Designing a minibinder for a bacterial peptidase A2 domain

The surface this binder covers, on a bacterial peptidase A2 domain-containing protein, is made largely of loops. One loop offers backbone for strand pairing, and beside it lies a patch of valine, leucine and methionine side chains with a polar rim. The 78-residue minibinder lays its first strand along that loop and its second helix across the patch.

Target sequence: MIFQYTRSPAFPKLRGGLPLIEITLCHQDRKRNVSALVDSGAAMSVLPYDIGVELGFAWNEQTVPVSVGGVLKNTPAYGVLVYGELASFPSVELVFAWVRQPSKDVRTILGQMNFFQHYKITFEGYDEIFEIVPRGTLHRHQ

Starting binder: MKYPRISVEIRLLGPEGKRELARARREAEELLAILEEREARGEAENPRADRVMIVLLEALLRYTERFPDDVKARIEED

All structures and binding changes here come from computational prediction, with nothing measured at the bench. Each variant mutates the incumbent, the best binder so far, and is compared with it. Residues belong to the binder unless marked as the target's.

1. Glutamate 9 to leucine, alanine 49 to tryptophan and alanine 59 to valine together rank far lower. Originally, Glu9 rests on target Gly69, Ala49 grazes target Thr63 and Val64, and Ala59 sits against target Met113. The variant cannot be placed reliably on the target, so crowding at the former alanines is only a guess.

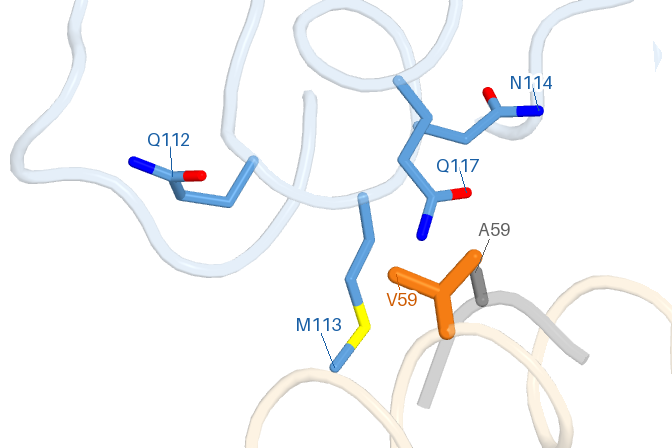
Alanine 59 to valine near target Met113 and Gln117, with the old side chain gray, the new one orange and target residues blue. These views use one predicted model apiece and draw its polar contacts as dashes; a bond that most other predictions lack is treated as absent in the text.

2. With arginine 5 to aspartate and tyrosine 63 to lysine, computed binding goes down sharply. Asp5, on the strand, loses arginine's hydrogen bond to the backbone of target Val66, while Lys63, on the helix, gives up target Ala43. Two backbone hydrogen bonds between strand and target also disappear, suggesting looser pairing.

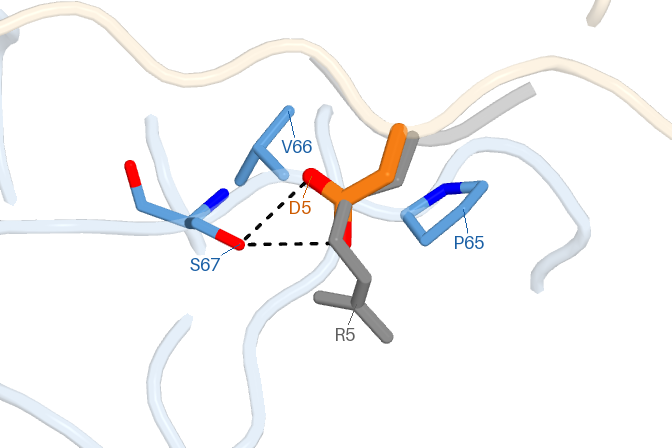
Arginine 5 to aspartate beside target Pro65, Val66 and Ser67.

3. Arginine 5 to leucine plus glutamate 9 to lysine reduces predicted binding. Leucine still lies along target Pro65 to Ser67, but its side chain cannot form arginine's hydrogen bonds. Lys9 loses touch with target Gly69, and either loss could matter.

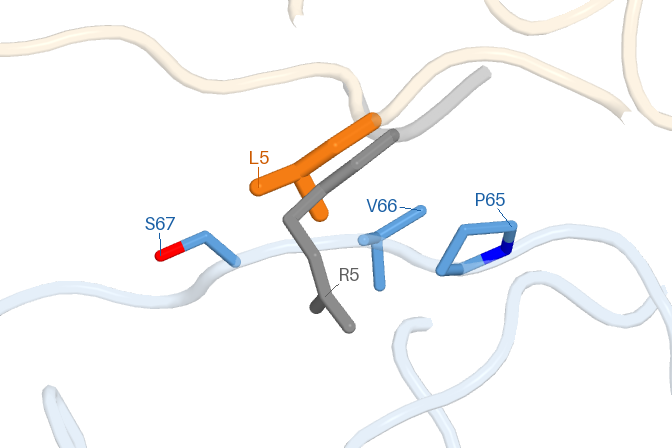
Arginine 5 to leucine beside target Pro65, Val66 and Ser67.

4. Alanine 59 to lysine, on its own, has a strongly negative predicted effect. Lysine adds contact with target Asn114 and hydrogen-bonds to target Gln117, yet binder Val8 comes away from target Ala43, Met44 and Ser67. A long side chain at this helix position probably pushes the binder out of place.

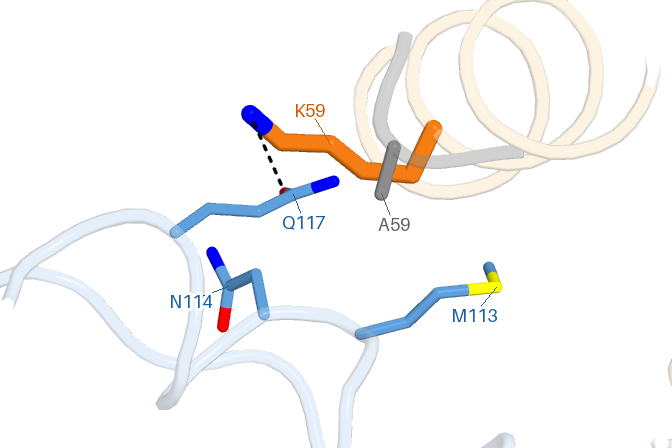
Alanine 59 to lysine among target Met113, Asn114 and Gln117.

5. Leucine 12 to proline ranks higher and becomes the incumbent. Neither residue makes lasting contact with the target, so contacts do not explain the gain. Proline may stiffen the loop that follows the strand.

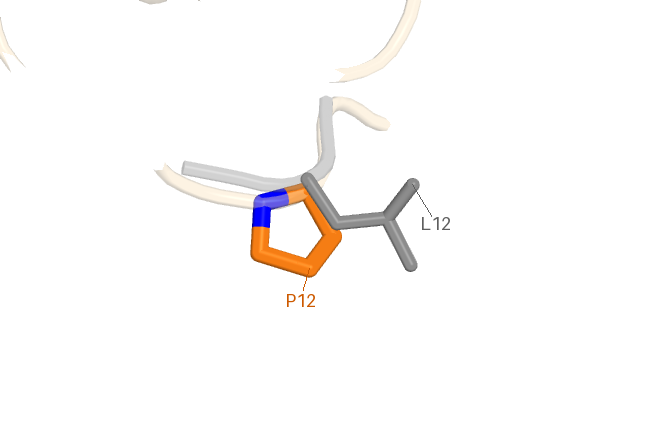
Leucine 12 to proline, with no target residue near enough to draw.

6. Arginine 51 to serine, leucine 56 to phenylalanine and leucine 60 to isoleucine greatly reduce predicted binding. Ser51 loses the salt bridge to target Glu93, and Ile60 only brushes target Met113. Phe56 reaches further, to target Val66 and Gly79, but the binder's strand sheds contacts, perhaps displaced by the ring.

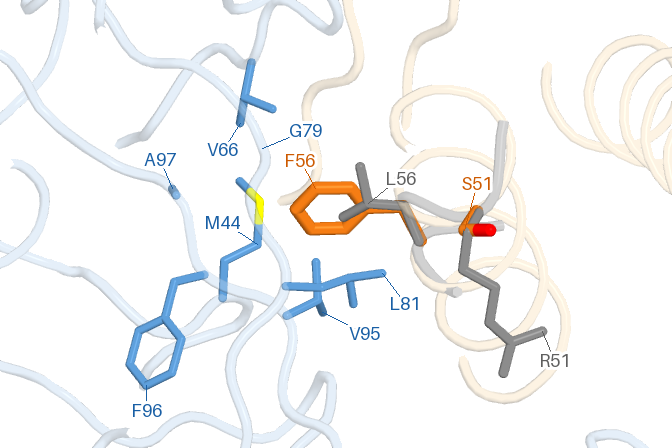
Leucine 56 to phenylalanine and arginine 51 to serine near target Met44, Val66, Leu81 and Val95.

7. Methionine 53 to lysine ranks far lower. This helix position goes from skimming target Val64 to pressing against it, and no lost contact accounts for the drop. Holding a positive charge against a nonpolar side chain may be the cost.

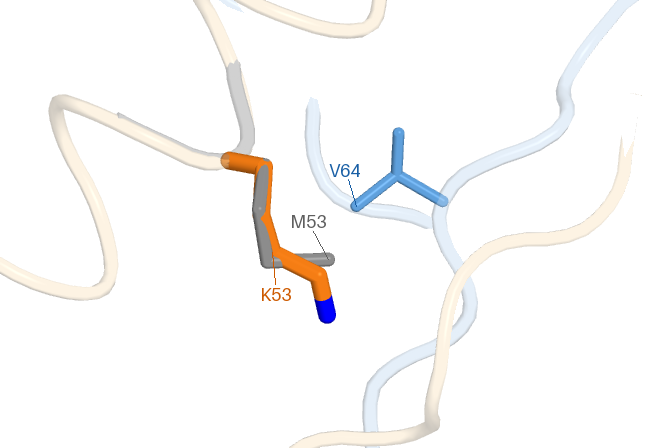
Methionine 53 to lysine beside target Val64.

8. For leucine 56 to glutamine, tyrosine 63 to alanine and glutamate 65 to aspartate, the predicted effect is negative. Gln56 loses target Met44, and Ala63 loses target Ala43 and Gln112, while position 65 stays off the interface. Thinner hydrophobic cover from the helix is a plausible cause.

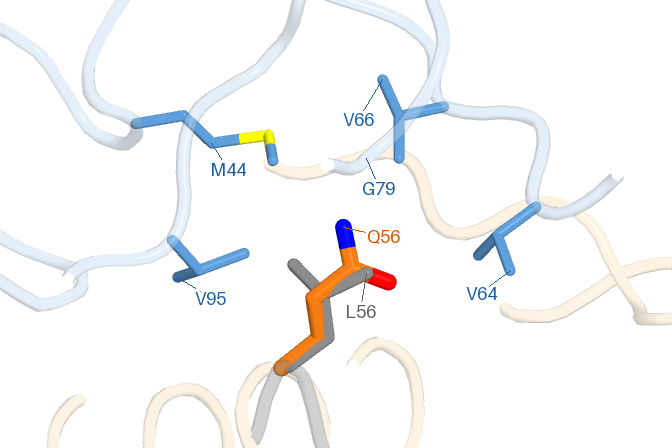
Leucine 56 to glutamine near target Met44, Val66 and Val95.

9. Arginine 5 to leucine, methionine 53 to leucine and leucine 60 to phenylalanine send computed binding steeply down. Position 5 again forfeits its hydrogen bonds, while Leu53 still grazes target Val64 and Phe60 still meets target Met113. The missing bonds may contribute, but the contacts leave the size of the fall unexplained.

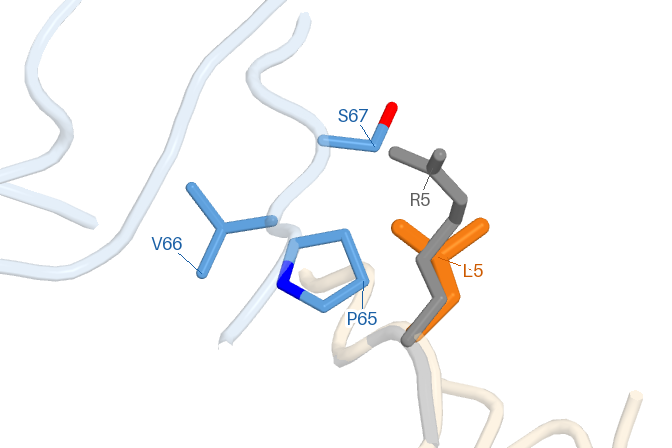
Arginine 5 to leucine alongside target Pro65, Val66 and Ser67.

10. With arginine 48 to tyrosine, arginine 62 to glutamate and tyrosine 63 to leucine, predicted binding is improved, and all three carry forward. Arg48 hardly reaches the target, whereas Tyr48 leans on target Leu81 and hydrogen-bonds to its backbone. Glu62 gains a salt bridge to target Arg135, and Leu63 keeps target Gln112 and Met113. The new bonds may outweigh Val8's lost backbone bond to target Ser67, though no single mutation can be credited.

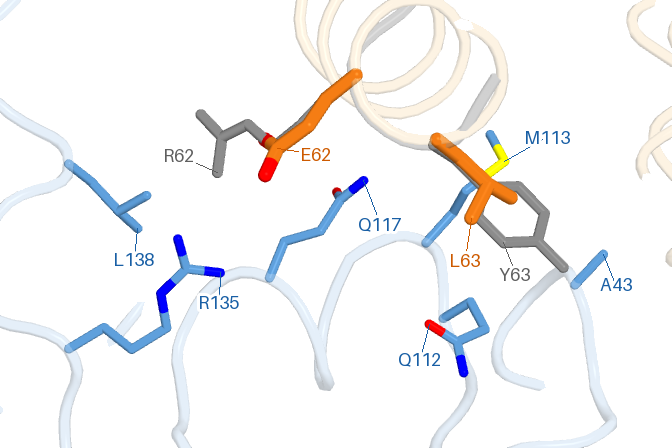
Tyrosine 63 to leucine and arginine 62 to glutamate near target Gln112, Met113, Gln117 and Arg135.

11. Isoleucine 10 to methionine with phenylalanine 67 to tyrosine ranks higher, giving a new incumbent. Met10 keeps target Ala43 and trades target Gly41 and Ala42 for Gln112, which Tyr67, in a binder loop, now lightly touches too. Better cover of that glutamine, by flexible methionine or the added hydroxyl, could explain the gain.

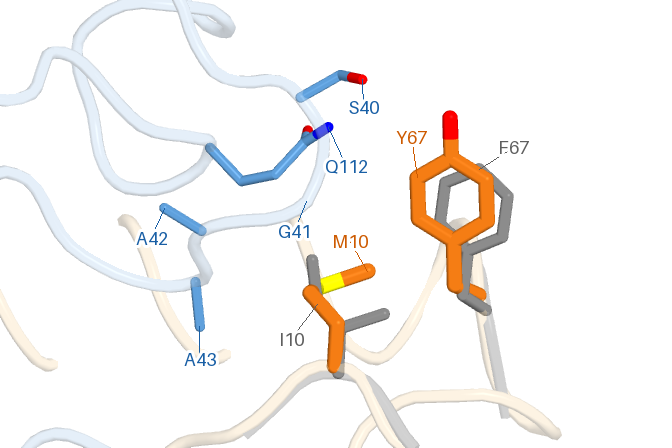
Isoleucine 10 to methionine and phenylalanine 67 to tyrosine near target Gly41, Ala42, Ala43 and Gln112.

12. Alanine 33 to proline, valine 55 to isoleucine and aspartate 78 to asparagine leave predicted binding essentially unchanged, so the incumbent stays. Isoleucine covers target Leu81 and Val95 as valine does, fitting their similar chemistry. Position 33, in the first helix, is off the interface, and position 78 only skims target Pro65.

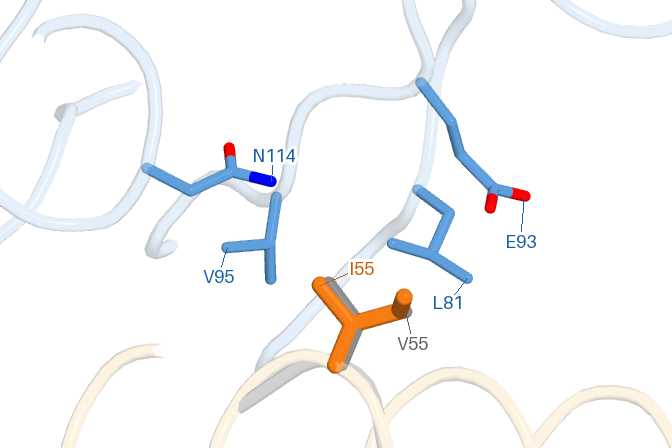
Valine 55 to isoleucine near target Leu81 and Val95.

13. Serine 7 to tyrosine, methionine 10 to serine and valine 55 to threonine bring computed binding down. Tyr7 makes fuller contact with target Ser67, but little Ser10 loses target Gln112 and scarcely reaches target Ala43. Thr55 keeps its partners while bringing a hydroxyl to a greasy patch, another possible penalty.

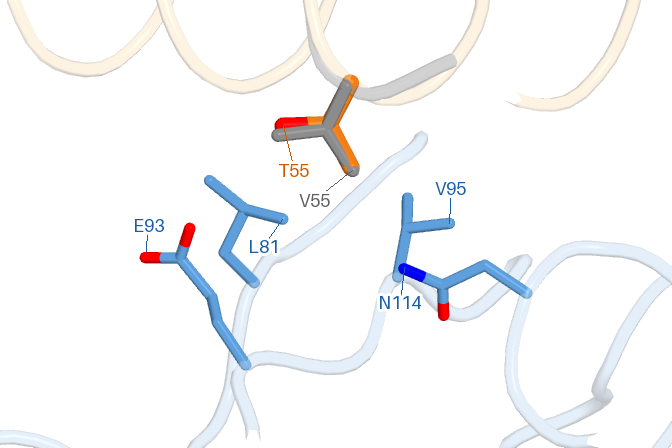
Valine 55 to threonine near target Leu81 and Val95.

14. The variant combining tyrosine 3 to histidine, proline 4 to valine and methionine 10 to tyrosine ranks lower. His3 gains a hydrogen bond to target Thr63 but leaves target Val64, and position 4 remains peripheral. Tyr10 swaps target Gln112 for target Gly41 and Ala42. The packing given up at either end of the strand may be responsible.

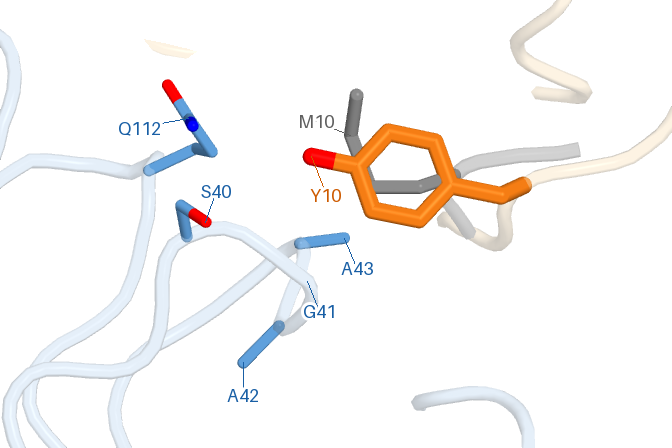
Methionine 10 to tyrosine near target Gly41, Ala42, Ala43 and Gln112.

15. After methionine 10 to leucine, alanine 59 to serine and glutamate 62 to arginine, computed binding is about level, and the incumbent holds. Leu10 loses target Gln112, and Arg62 puts a like charge near target Arg135. Small Ser59 adds a hydrogen bond to target Gln117, while Val8 and Leu56 regain target Met44, so gains and losses may cancel.

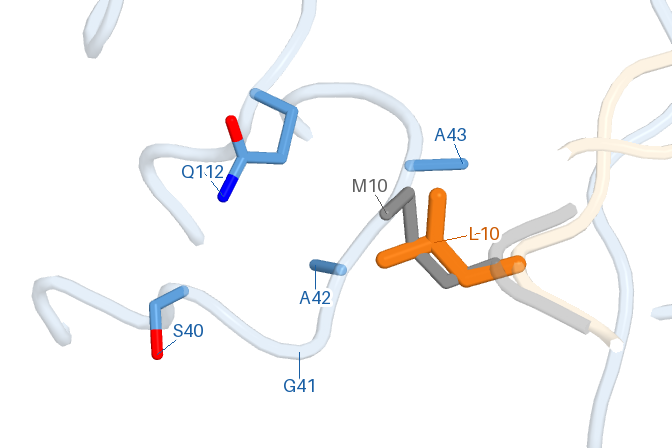
Methionine 10 to leucine near target Gly41, Ala43 and Gln112.

16. Arginine 51 to methionine with methionine 53 to glutamate has a roughly neutral predicted effect and is not kept. Met51 retains target Leu81 without the salt bridge to target Glu93, suggesting that bridge is dispensable. Glu53, unlike the earlier lysine, stays at the fringe of target Val64, perhaps leaving its charge in water.

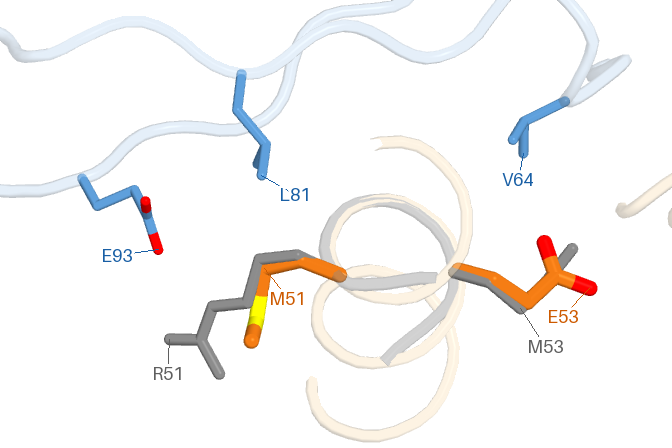
Arginine 51 to methionine and methionine 53 to glutamate near target Val64, Leu81 and Glu93.

17. Tyrosine 48 to valine, valine 52 to methionine and glutamate 62 to histidine rank far lower. Val48 lets go of target Leu81, and His62 lacks the salt bridge to target Arg135. Met52 adds target Val80, but binder Arg51 and Val55 each lose packing, as though the longer side chain props the helix up.

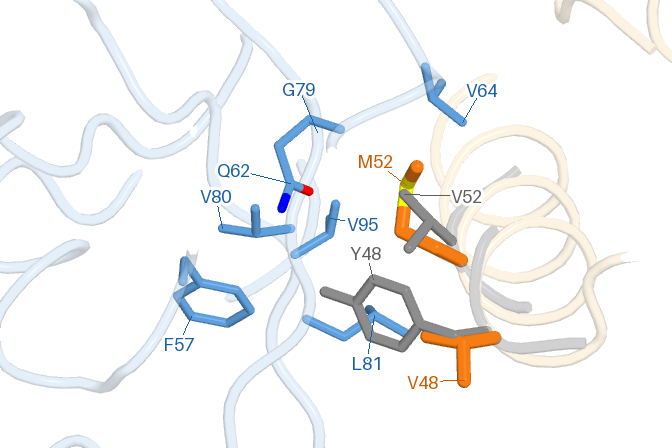
Valine 52 to methionine and tyrosine 48 to valine near target Val64, Gly79, Val80 and Leu81.

The best design is variant 11, which ranks far higher than the start and has a confidently predicted interface. Its accumulated mutations give it Met10, Pro12, Tyr48, Glu62, Leu63 and Tyr67.

Final binder: MKYPRISVEMRPLGPEGKRELARARREAEELLAILEEREARGEAENPYADRVMIVLLEALLELTERYPDDVKARIEED

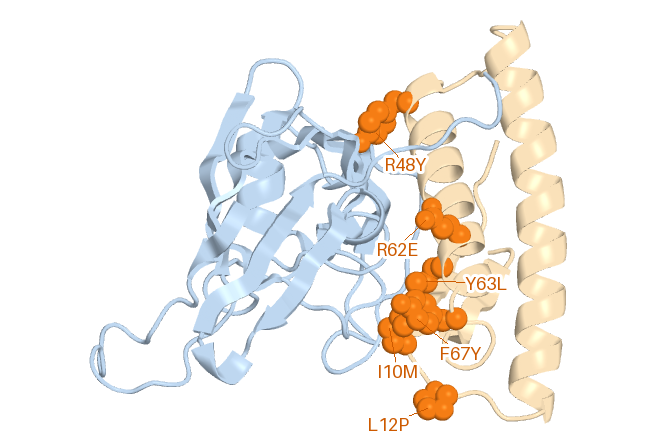
The final complex, with the target pale blue, the binder pale orange and side chains that differ from the start as orange spheres.

Against this target, the predictions favor a strand paired through Ile6 with target Pro65 and Ser67, supported by Tyr3 packing and Arg5 hydrogen bonds. Further along, they favor nonpolar Val8 and Met10 over target Ala43, followed by proline at 12.

On the helix, they favor aliphatic side chains at 52, 55, 56, 60 and 63 to cover target Val64, Leu81, Val95 and Met113, with a small residue at 59. Tyr48 and Glu62 add polar bonds at either end, although variants lacking the salt bridge at 51 or 62 can rank about as well.

The clearest things to avoid are lysines at 53 and 59, each tested alone. Combined mutations also caution, less firmly, against replacing Arg5, adding bulk at 52, 56 or 60, and putting polar side chains at 10, 55 or 56.